Engineer: The target is a PadR family transcriptional regulator from Halobacteria: MSETTDAGPNARNDSNEPPADKYGHLTAFQRDLLHVLNQRGPSKGLALKDYLEGYCYDVVHHGRLYPNLNDLVEEGLVSKSERDKRTNEYALTDAGEQALAARKAWTTSCTEAGA

The starting design is a minibinder of 94 residues: SGFIDMDKIKDSIEKELEKIMKKNPDNEDKAFKDMSKLIDKKMKKIKKELMKELGLDKVDDDIMDYIMEKIMKLFMRLMKKFKKLQKKKKKKKQ

The two are predicted to dock like this:
Amino acid sequence: MSETTDAGPNARNDSNEPPADKYGHLTAFQRDLLHVLNQRGPSKGLALKDYLEGYCYDVVHHGRLYPNLNDLVEEGLVSKSERDKRTNEYALTDAGEQALAARKAWTTSCTEAGA
Amino acid sequence: SGFIDMDKIKDSIEKELEKIMKKNPDNEDKAFKDMSKLIDKKMKKIKKELMKELGLDKVDDDIMDYIMEKIMKLFMRLMKKFKKLQKKKKKKKQ
């Protein structure tokens, strides 16, 4: 509990410290991609485009969709199928499923006012 | 299904994407937006040509997905190249 004399260095205080869940640092579009994959299961990129456009997006350009999917793959939240180089399916990893479950638990705890 | 000449498709799209990059040397957002529109238009045209050539009412989603994945790999590579050139240009100028 004690504040040390180190409390005020010019070292940049990192106000973006890692959140407890990986969901919180994602963009809204990336969050929606995780939710669609959770709802629909493993999906091709063109199917994800259609699902998003049927849900809450007017137009989802390919140039927006695929870089965001790639970012989620690089973060380990989404996997890309490598069974057949002609068929590419995106799916939640265990980490992606856990991130959504942790966020749901947190969101549920935040709704005590409705109880 | 299938005698898709992917090399011809990629070469054509790459040339058009590079023209958009050259036309927008200092505006990454506009280049990205214009390249995305081009890709969307090209995919519609490829789909229509395949439907006509094969006599089909619809092209198999696996085929369209295969083509799209190849084109998007090219797009992402070009965008990375474009960003790198913009950063070098800023540092060298000043």

Where do they meet?

Analyst: The target offers Gly45, Leu46, His62, Gly63, Arg64, Tyr66, Pro67 and Asn70 on helices, Lys80 and Tyr90 on strands, and Lys44, Val59, His61, Arg86 and Asn88 in loops. The binder faces them with its second and third helices. Every structure and binding outcome here is a computational prediction, not a measurement.

Engineer: The first mutant changes the binder's serine 36 to glutamine, glutamate 69 to tyrosine and phenylalanine 75 to tryptophan. What do the originals touch?

Analyst: Ser36 grazes target Gly63, and Phe75 rests on it. Glu69 lies against the target's Tyr66 and Asn88, forms a salt bridge with its Lys80 and hydrogen-bonds to its Tyr90. The mutant is predicted to bind much more weakly, with no reliable pose. All three side chains grow, so crowding is plausible.

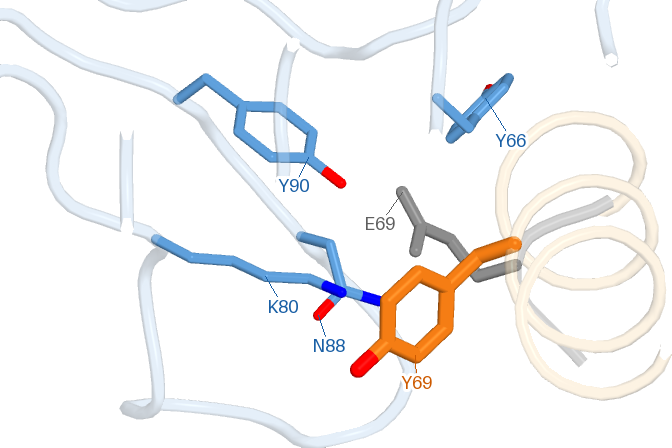
Glutamate 69 to tyrosine, overlaid on the earlier pose near target Tyr66, Lys80 and Tyr90, with the old side chain gray, the new orange and target residues blue. These views use one predicted model apiece and draw its polar contacts as dashes; the text counts only contacts that most of the models share.

Engineer: What about glutamate 69 to leucine alone?

Analyst: That removes the charge facing target Lys80 and is predicted to weaken binding greatly. No clear placement emerges, suggesting that the starting design depends on Glu69's polar contacts.

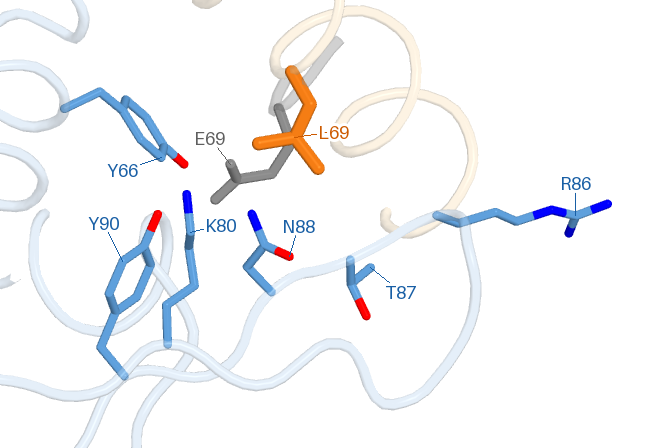
Glutamate 69 to leucine, near target Tyr66, Lys80 and Tyr90.

Engineer: And aspartate 40 to glutamate with aspartate 62 to glutamine?

Analyst: Asp40 hydrogen-bonds to the target's His61 and His62, while Asp62 pairs with its Lys44. The combination is predicted to be very harmful and leaves the pose uncertain. Either the extra length at 40 or the lost charge at 62 could be responsible.

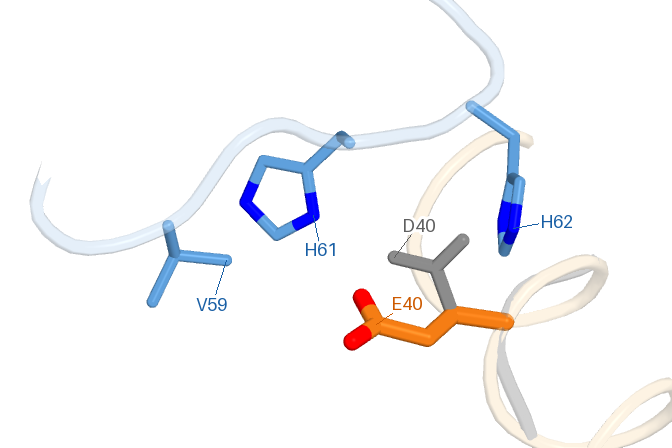
Aspartate 40 to glutamate, overlaid on the earlier pose beside target His61 and His62.

Engineer: How does methionine 76 to histidine fare?

Analyst: Met76 lies across target Pro67 and Asn70. Binding is predicted to be far weaker, without a settled pose. A rigid, polar ring probably covers the proline less well than flexible methionine.

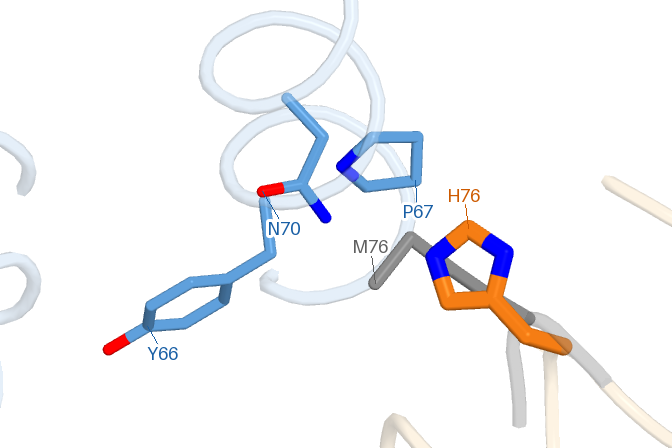
Methionine 76 to histidine, near target Pro67 and Asn70.

Engineer: Take aspartate 65 to glutamine plus phenylalanine 75 to methionine.

Analyst: Asp65 leans on target Lys44, and Phe75 covers target Gly63. These replacements are predicted to weaken binding sharply, and the docking is unresolved. Losing an acid beside lysine or a flat ring over glycine could each matter.

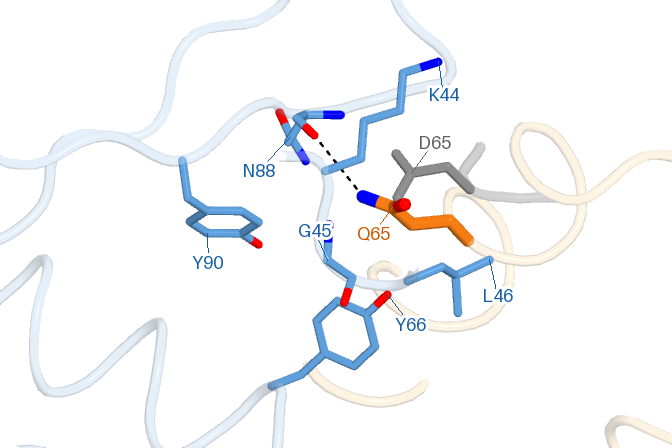
Aspartate 65 to glutamine, near target Lys44, Gly45 and Leu46.

Engineer: What of the binder's tyrosine 66 to phenylalanine and methionine 68 to glutamine?

Analyst: Binder Tyr66 touches target Arg86, and Met68 nestles among the target's Leu46, His62 and Tyr66. This mutant is predicted to bind more weakly, with no dependable pose. An amide may suit that largely nonpolar patch poorly, though the missing hydroxyl could also contribute.

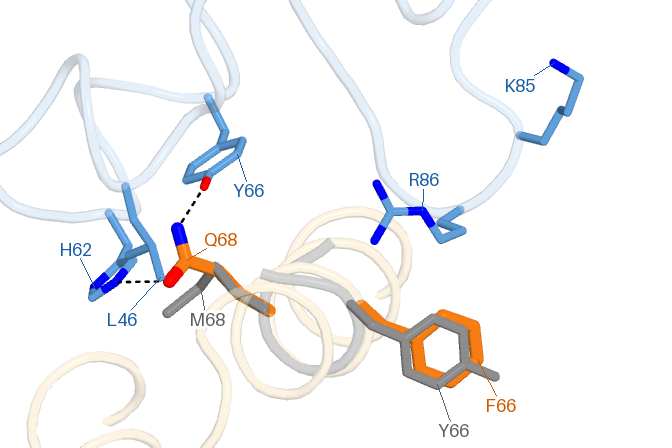
Methionine 68 to glutamine and tyrosine 66 to phenylalanine, near target Leu46, His62, Tyr66 and Arg86.

Engineer: Suppose the binder takes tyrosine 66 to glutamate, glutamate 69 to alanine and methionine 76 to arginine.

Analyst: The originals contact the target's Arg86, Lys80 and Pro67 respectively, among others. The set is predicted to be highly harmful, and no convincing complex forms. With packing and charge altered in several places, the cause is unclear.

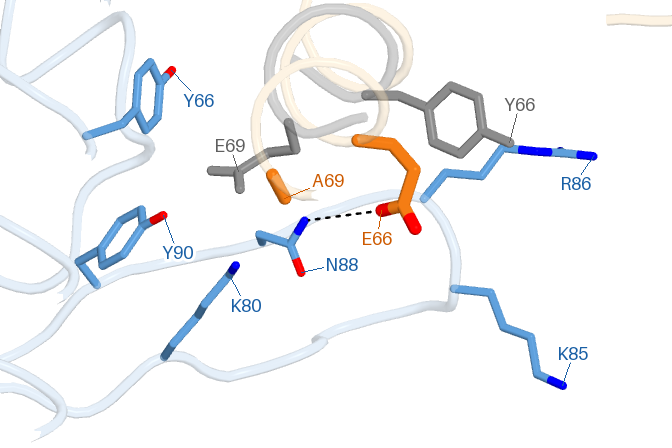
Glutamate 69 to alanine and tyrosine 66 to glutamate, near target Lys80, Arg86 and Tyr90.

Engineer: And glutamate 69 to lysine with methionine 72 to glycine?

Analyst: Glu69 pairs with target Lys80, and Met72 sits against target His62 and Tyr66. Much weaker binding is predicted, with an uncertain pose. Lysine may repel lysine, while glycine removes packing and tends to loosen a helix.

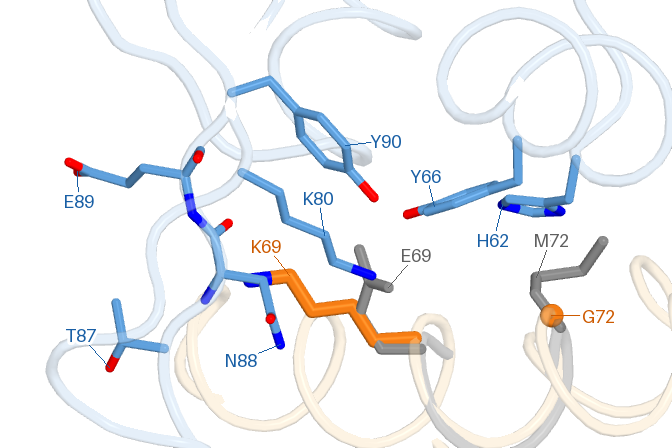
Glutamate 69 to lysine and methionine 72 to glycine, overlaid on the earlier pose near target His62, Tyr66 and Lys80.

Engineer: What does phenylalanine 75 to tyrosine do?

Analyst: Phe75's contact is target Gly63. The mutant is predicted to bind much more tightly and becomes the working design. Tyr75 keeps that contact and reaches target Pro67. Binder Met79 also meets Pro67, and binder Lys80 forms a salt bridge with target Glu74. The ring still lies on glycine's exposed backbone, and the added hydroxyl may help seat this end of the helix.

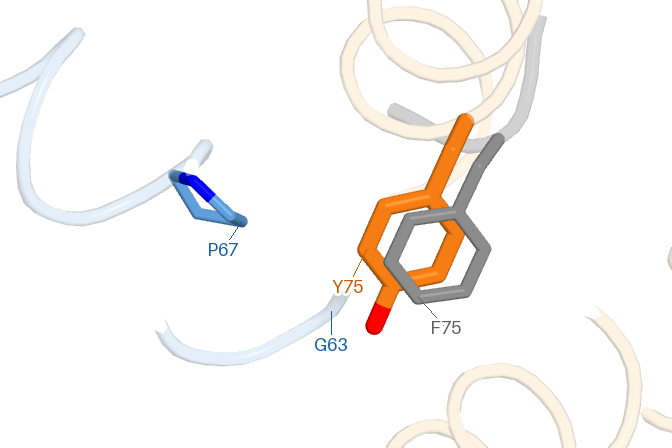
Phenylalanine 75 to tyrosine, beside target Gly63 and Pro67.

Engineer: From there, how about serine 36 to threonine and aspartate 40 to leucine?

Analyst: Ser36 now hydrogen-bonds to target Gly63's backbone. Asp40 bonds to both target histidines, including His62's backbone. The pair is predicted to weaken binding severely, leaving no trustworthy pose. Leucine cannot make Asp40's hydrogen bonds, a likely cause, although threonine's effect is not isolated.

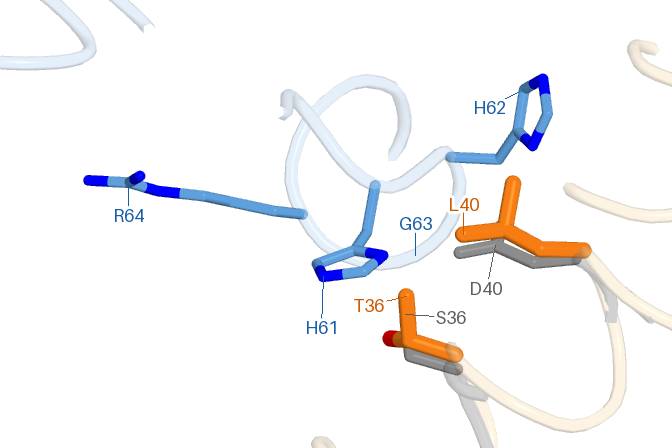
Aspartate 40 to leucine and serine 36 to threonine, overlaid on the earlier pose near target His61, His62 and Gly63.

Engineer: Consider glycine 2 to leucine, serine 36 to asparagine and glutamate 69 to aspartate.

Analyst: Gly2 has no lasting target contact, Ser36 bonds to target Gly63, and Glu69 to target Lys80 and Tyr90. The mutant is predicted to bind far more weakly. Leu2 stays clear, and Asn36 touches target His61 and Gly63. Asp69 keeps its salt bridge but bonds to target Asn88 instead of Tyr90. Binder Asp62 gains target Thr87, while the bridge to target Glu74 disappears. The shorter acid may shift the helix, but these contacts hardly explain so large a loss.

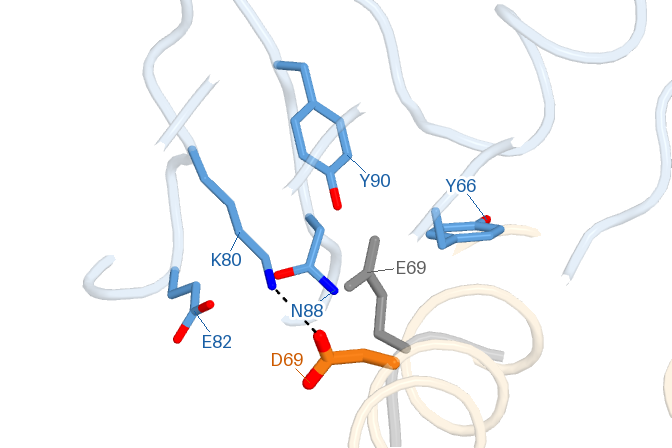
Glutamate 69 to aspartate, near target Lys80, Asn88 and Tyr90.

Engineer: What about aspartate 65 to tryptophan with methionine 72 to isoleucine?

Analyst: Asp65 adjoins target Lys44, and Met72 contacts target His62 and Tyr66. Together the replacements are predicted to be very harmful, with no clear docking. Tryptophan may be too bulky, and branched isoleucine may lack methionine's reach.

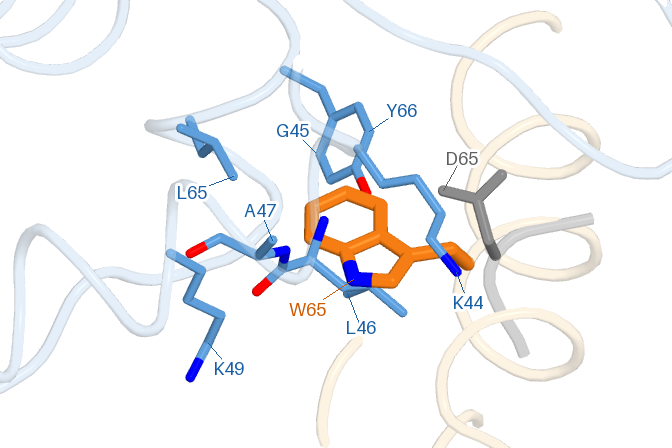
Aspartate 65 to tryptophan, overlaid on the earlier pose near target Lys44, Leu46 and Tyr66.

Engineer: And serine 36 to tyrosine with glutamate 69 to leucine?

Analyst: Ser36 bonds to target Gly63, and Glu69 to target Lys80 and Tyr90. Binding is predicted to weaken greatly, and the pose is unresolved. The large ring may crowd Gly63 just as Glu69's polar links are lost.

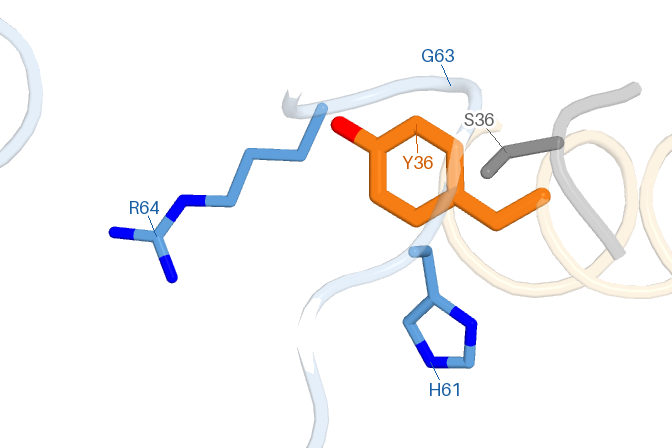
Serine 36 to tyrosine, near target His61, Gly63 and Arg64.

Engineer: How about aspartate 65 to glutamate, glutamate 69 to leucine and lysine 90 to arginine?

Analyst: Asp65 touches target Lys44, Glu69 holds target Lys80 and Tyr90, and binder Lys90 has no stable target contact. This mutant is predicted to bind more tightly, so it is now the working design. Glu65 lies against the target's Lys44, Leu46 and Tyr66, and hydrogen-bonds to that tyrosine and the backbone of Gly45 and Leu46. Leu69 rests on target Tyr66 and Asn88, while Arg90 stays clear. Binder Asp61 gains target Lys44, and the bridge to target Glu74 goes. The longer acid at 65 may supply an anchor that makes Glu69 dispensable, which would explain why leucine fares differently here, but no mutant isolates it.

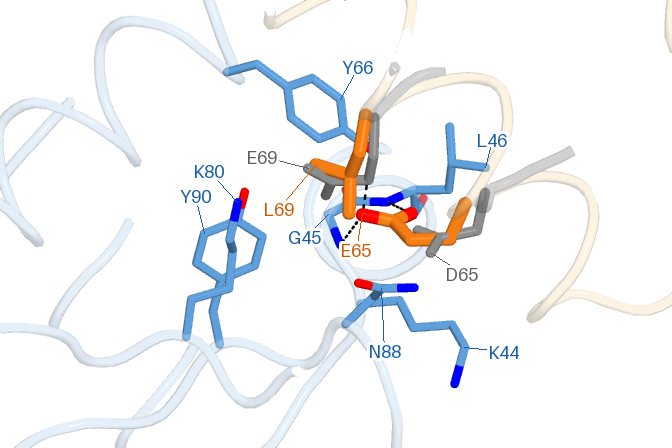
Aspartate 65 to glutamate and glutamate 69 to leucine, near target Gly45, Leu46, Tyr66 and Asn88.

Engineer: What happens with aspartate 40 to histidine?

Analyst: Asp40 still bonds to target His61 and His62. The replacement is predicted to be highly harmful, with no reliable placement. A bulkier, mostly neutral ring probably cannot reproduce the short carboxylate's hydrogen bonds.

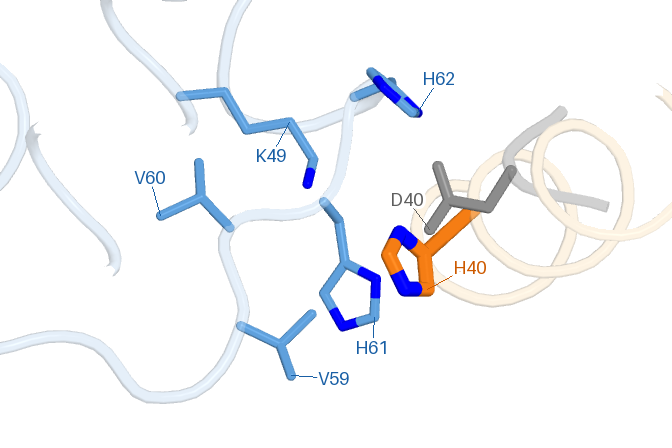
Aspartate 40 to histidine, near target Val59, His61 and His62.

Engineer: Take serine 36 to asparagine with glutamate 65 to arginine.

Analyst: Ser36 now only brushes the target's His61, Gly63 and Arg64, while Glu65 bonds to its Gly45, Leu46 and Tyr66. The mutant is predicted to bind much more weakly and lacks a settled pose. Arginine is the likelier cause, since it cannot accept hydrogen bonds from backbone amides and brings positive charge near target Lys44.

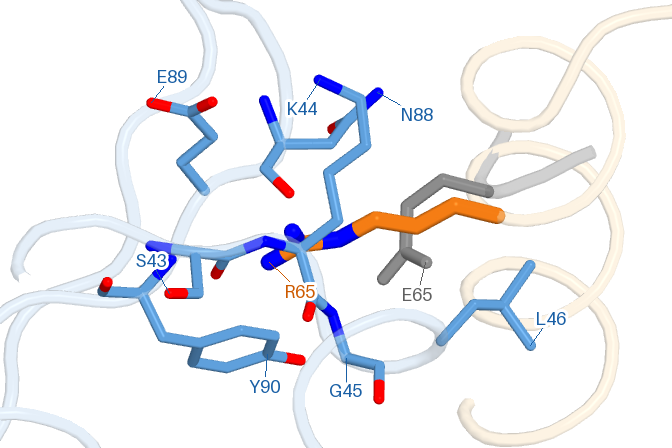
Glutamate 65 to arginine, overlaid on the earlier pose near target Lys44, Gly45 and Leu46.

Engineer: And serine 36 to asparagine with methionine 68 to alanine?

Analyst: Ser36 makes only those glancing contacts, and Met68 lies on target His62 and Tyr66. The pair is predicted to strengthen binding and carries forward into the working design. Asn36 settles against target His61 and Gly63, Ala68 touches target Leu46 and Tyr66, and binder Ile39 gains target His62. Alanine may let the helices sit closer while asparagine fills a small gap, though the credit cannot be divided.

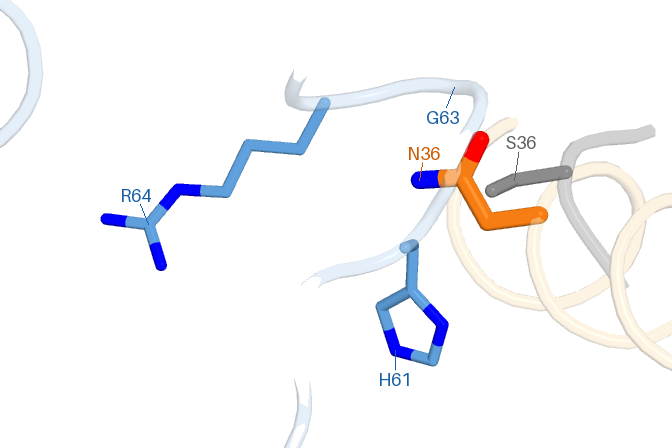
Serine 36 to asparagine, beside target His61, Gly63 and Arg64.

Engineer: What about asparagine 36 to tyrosine?

Analyst: Asn36 fits against target His61 and Gly63. Tyrosine is predicted to weaken binding greatly, leaving the pose uncertain. There is probably too little room for its ring.

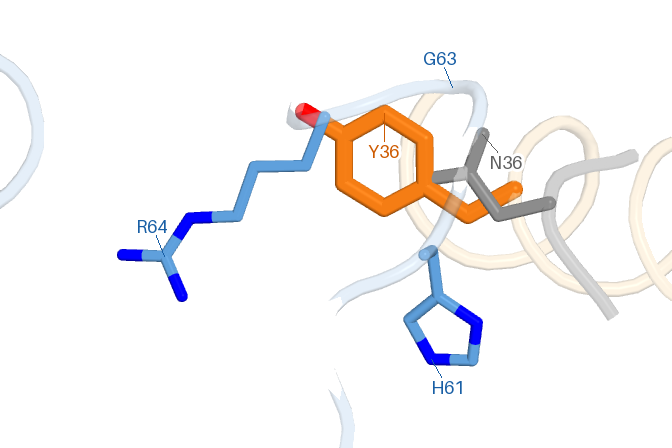
Asparagine 36 to tyrosine, near target His61, Gly63 and Arg64.

Engineer: Which design comes out best overall?

Analyst: The one carrying Asn36, Glu65, Ala68, Leu69, Tyr75 and Arg90. It has a confidently modelled interface and is predicted to bind much more tightly than the start: SGFIDMDKIKDSIEKELEKIMKKNPDNEDKAFKDMNKLIDKKMKKIKKELMKELGLDKVDDDIMEYIALKIMKLYMRLMKKFKKLQKKKRKKKQ

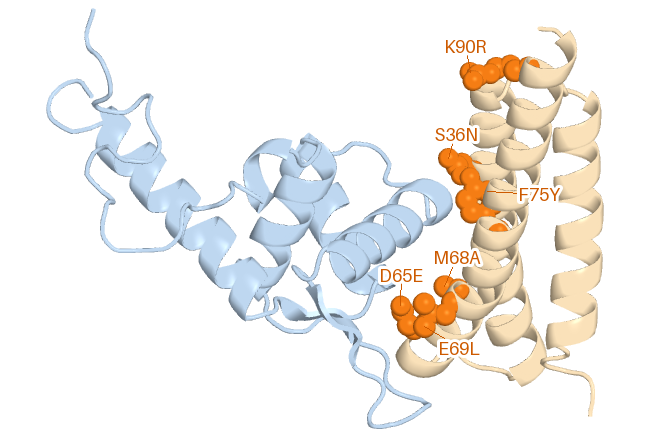
The final complex, with the target pale blue, the binder pale orange and side chains that differ from the start as orange spheres.

Engineer: So what does this target want from a binder?

Analyst: The predictions favor acids at two anchors: Asp40 for the target's His61 and His62, and Glu65 for its Tyr66 and the backbone of Gly45 and Leu46. The binder's Asp61 and Asp62 add negative charge beside target Lys44.

Along the third helix, they favor Ala68, Leu69 and Met72 around target Tyr66, Tyr75 over target Gly63, and Met76 on target Pro67. Leucine at 69 is favored only in designs with Glu65; otherwise glutamate is preferred there. At 36, a compact polar residue such as asparagine fits.

They argue against replacing Asp40, putting tyrosine at 36 or putting histidine at 76. Less certainly, since those replacements come in combinations, they also disfavor positive charge at 65 or 69, a bulky ring at 65, and giving up methionine at 72.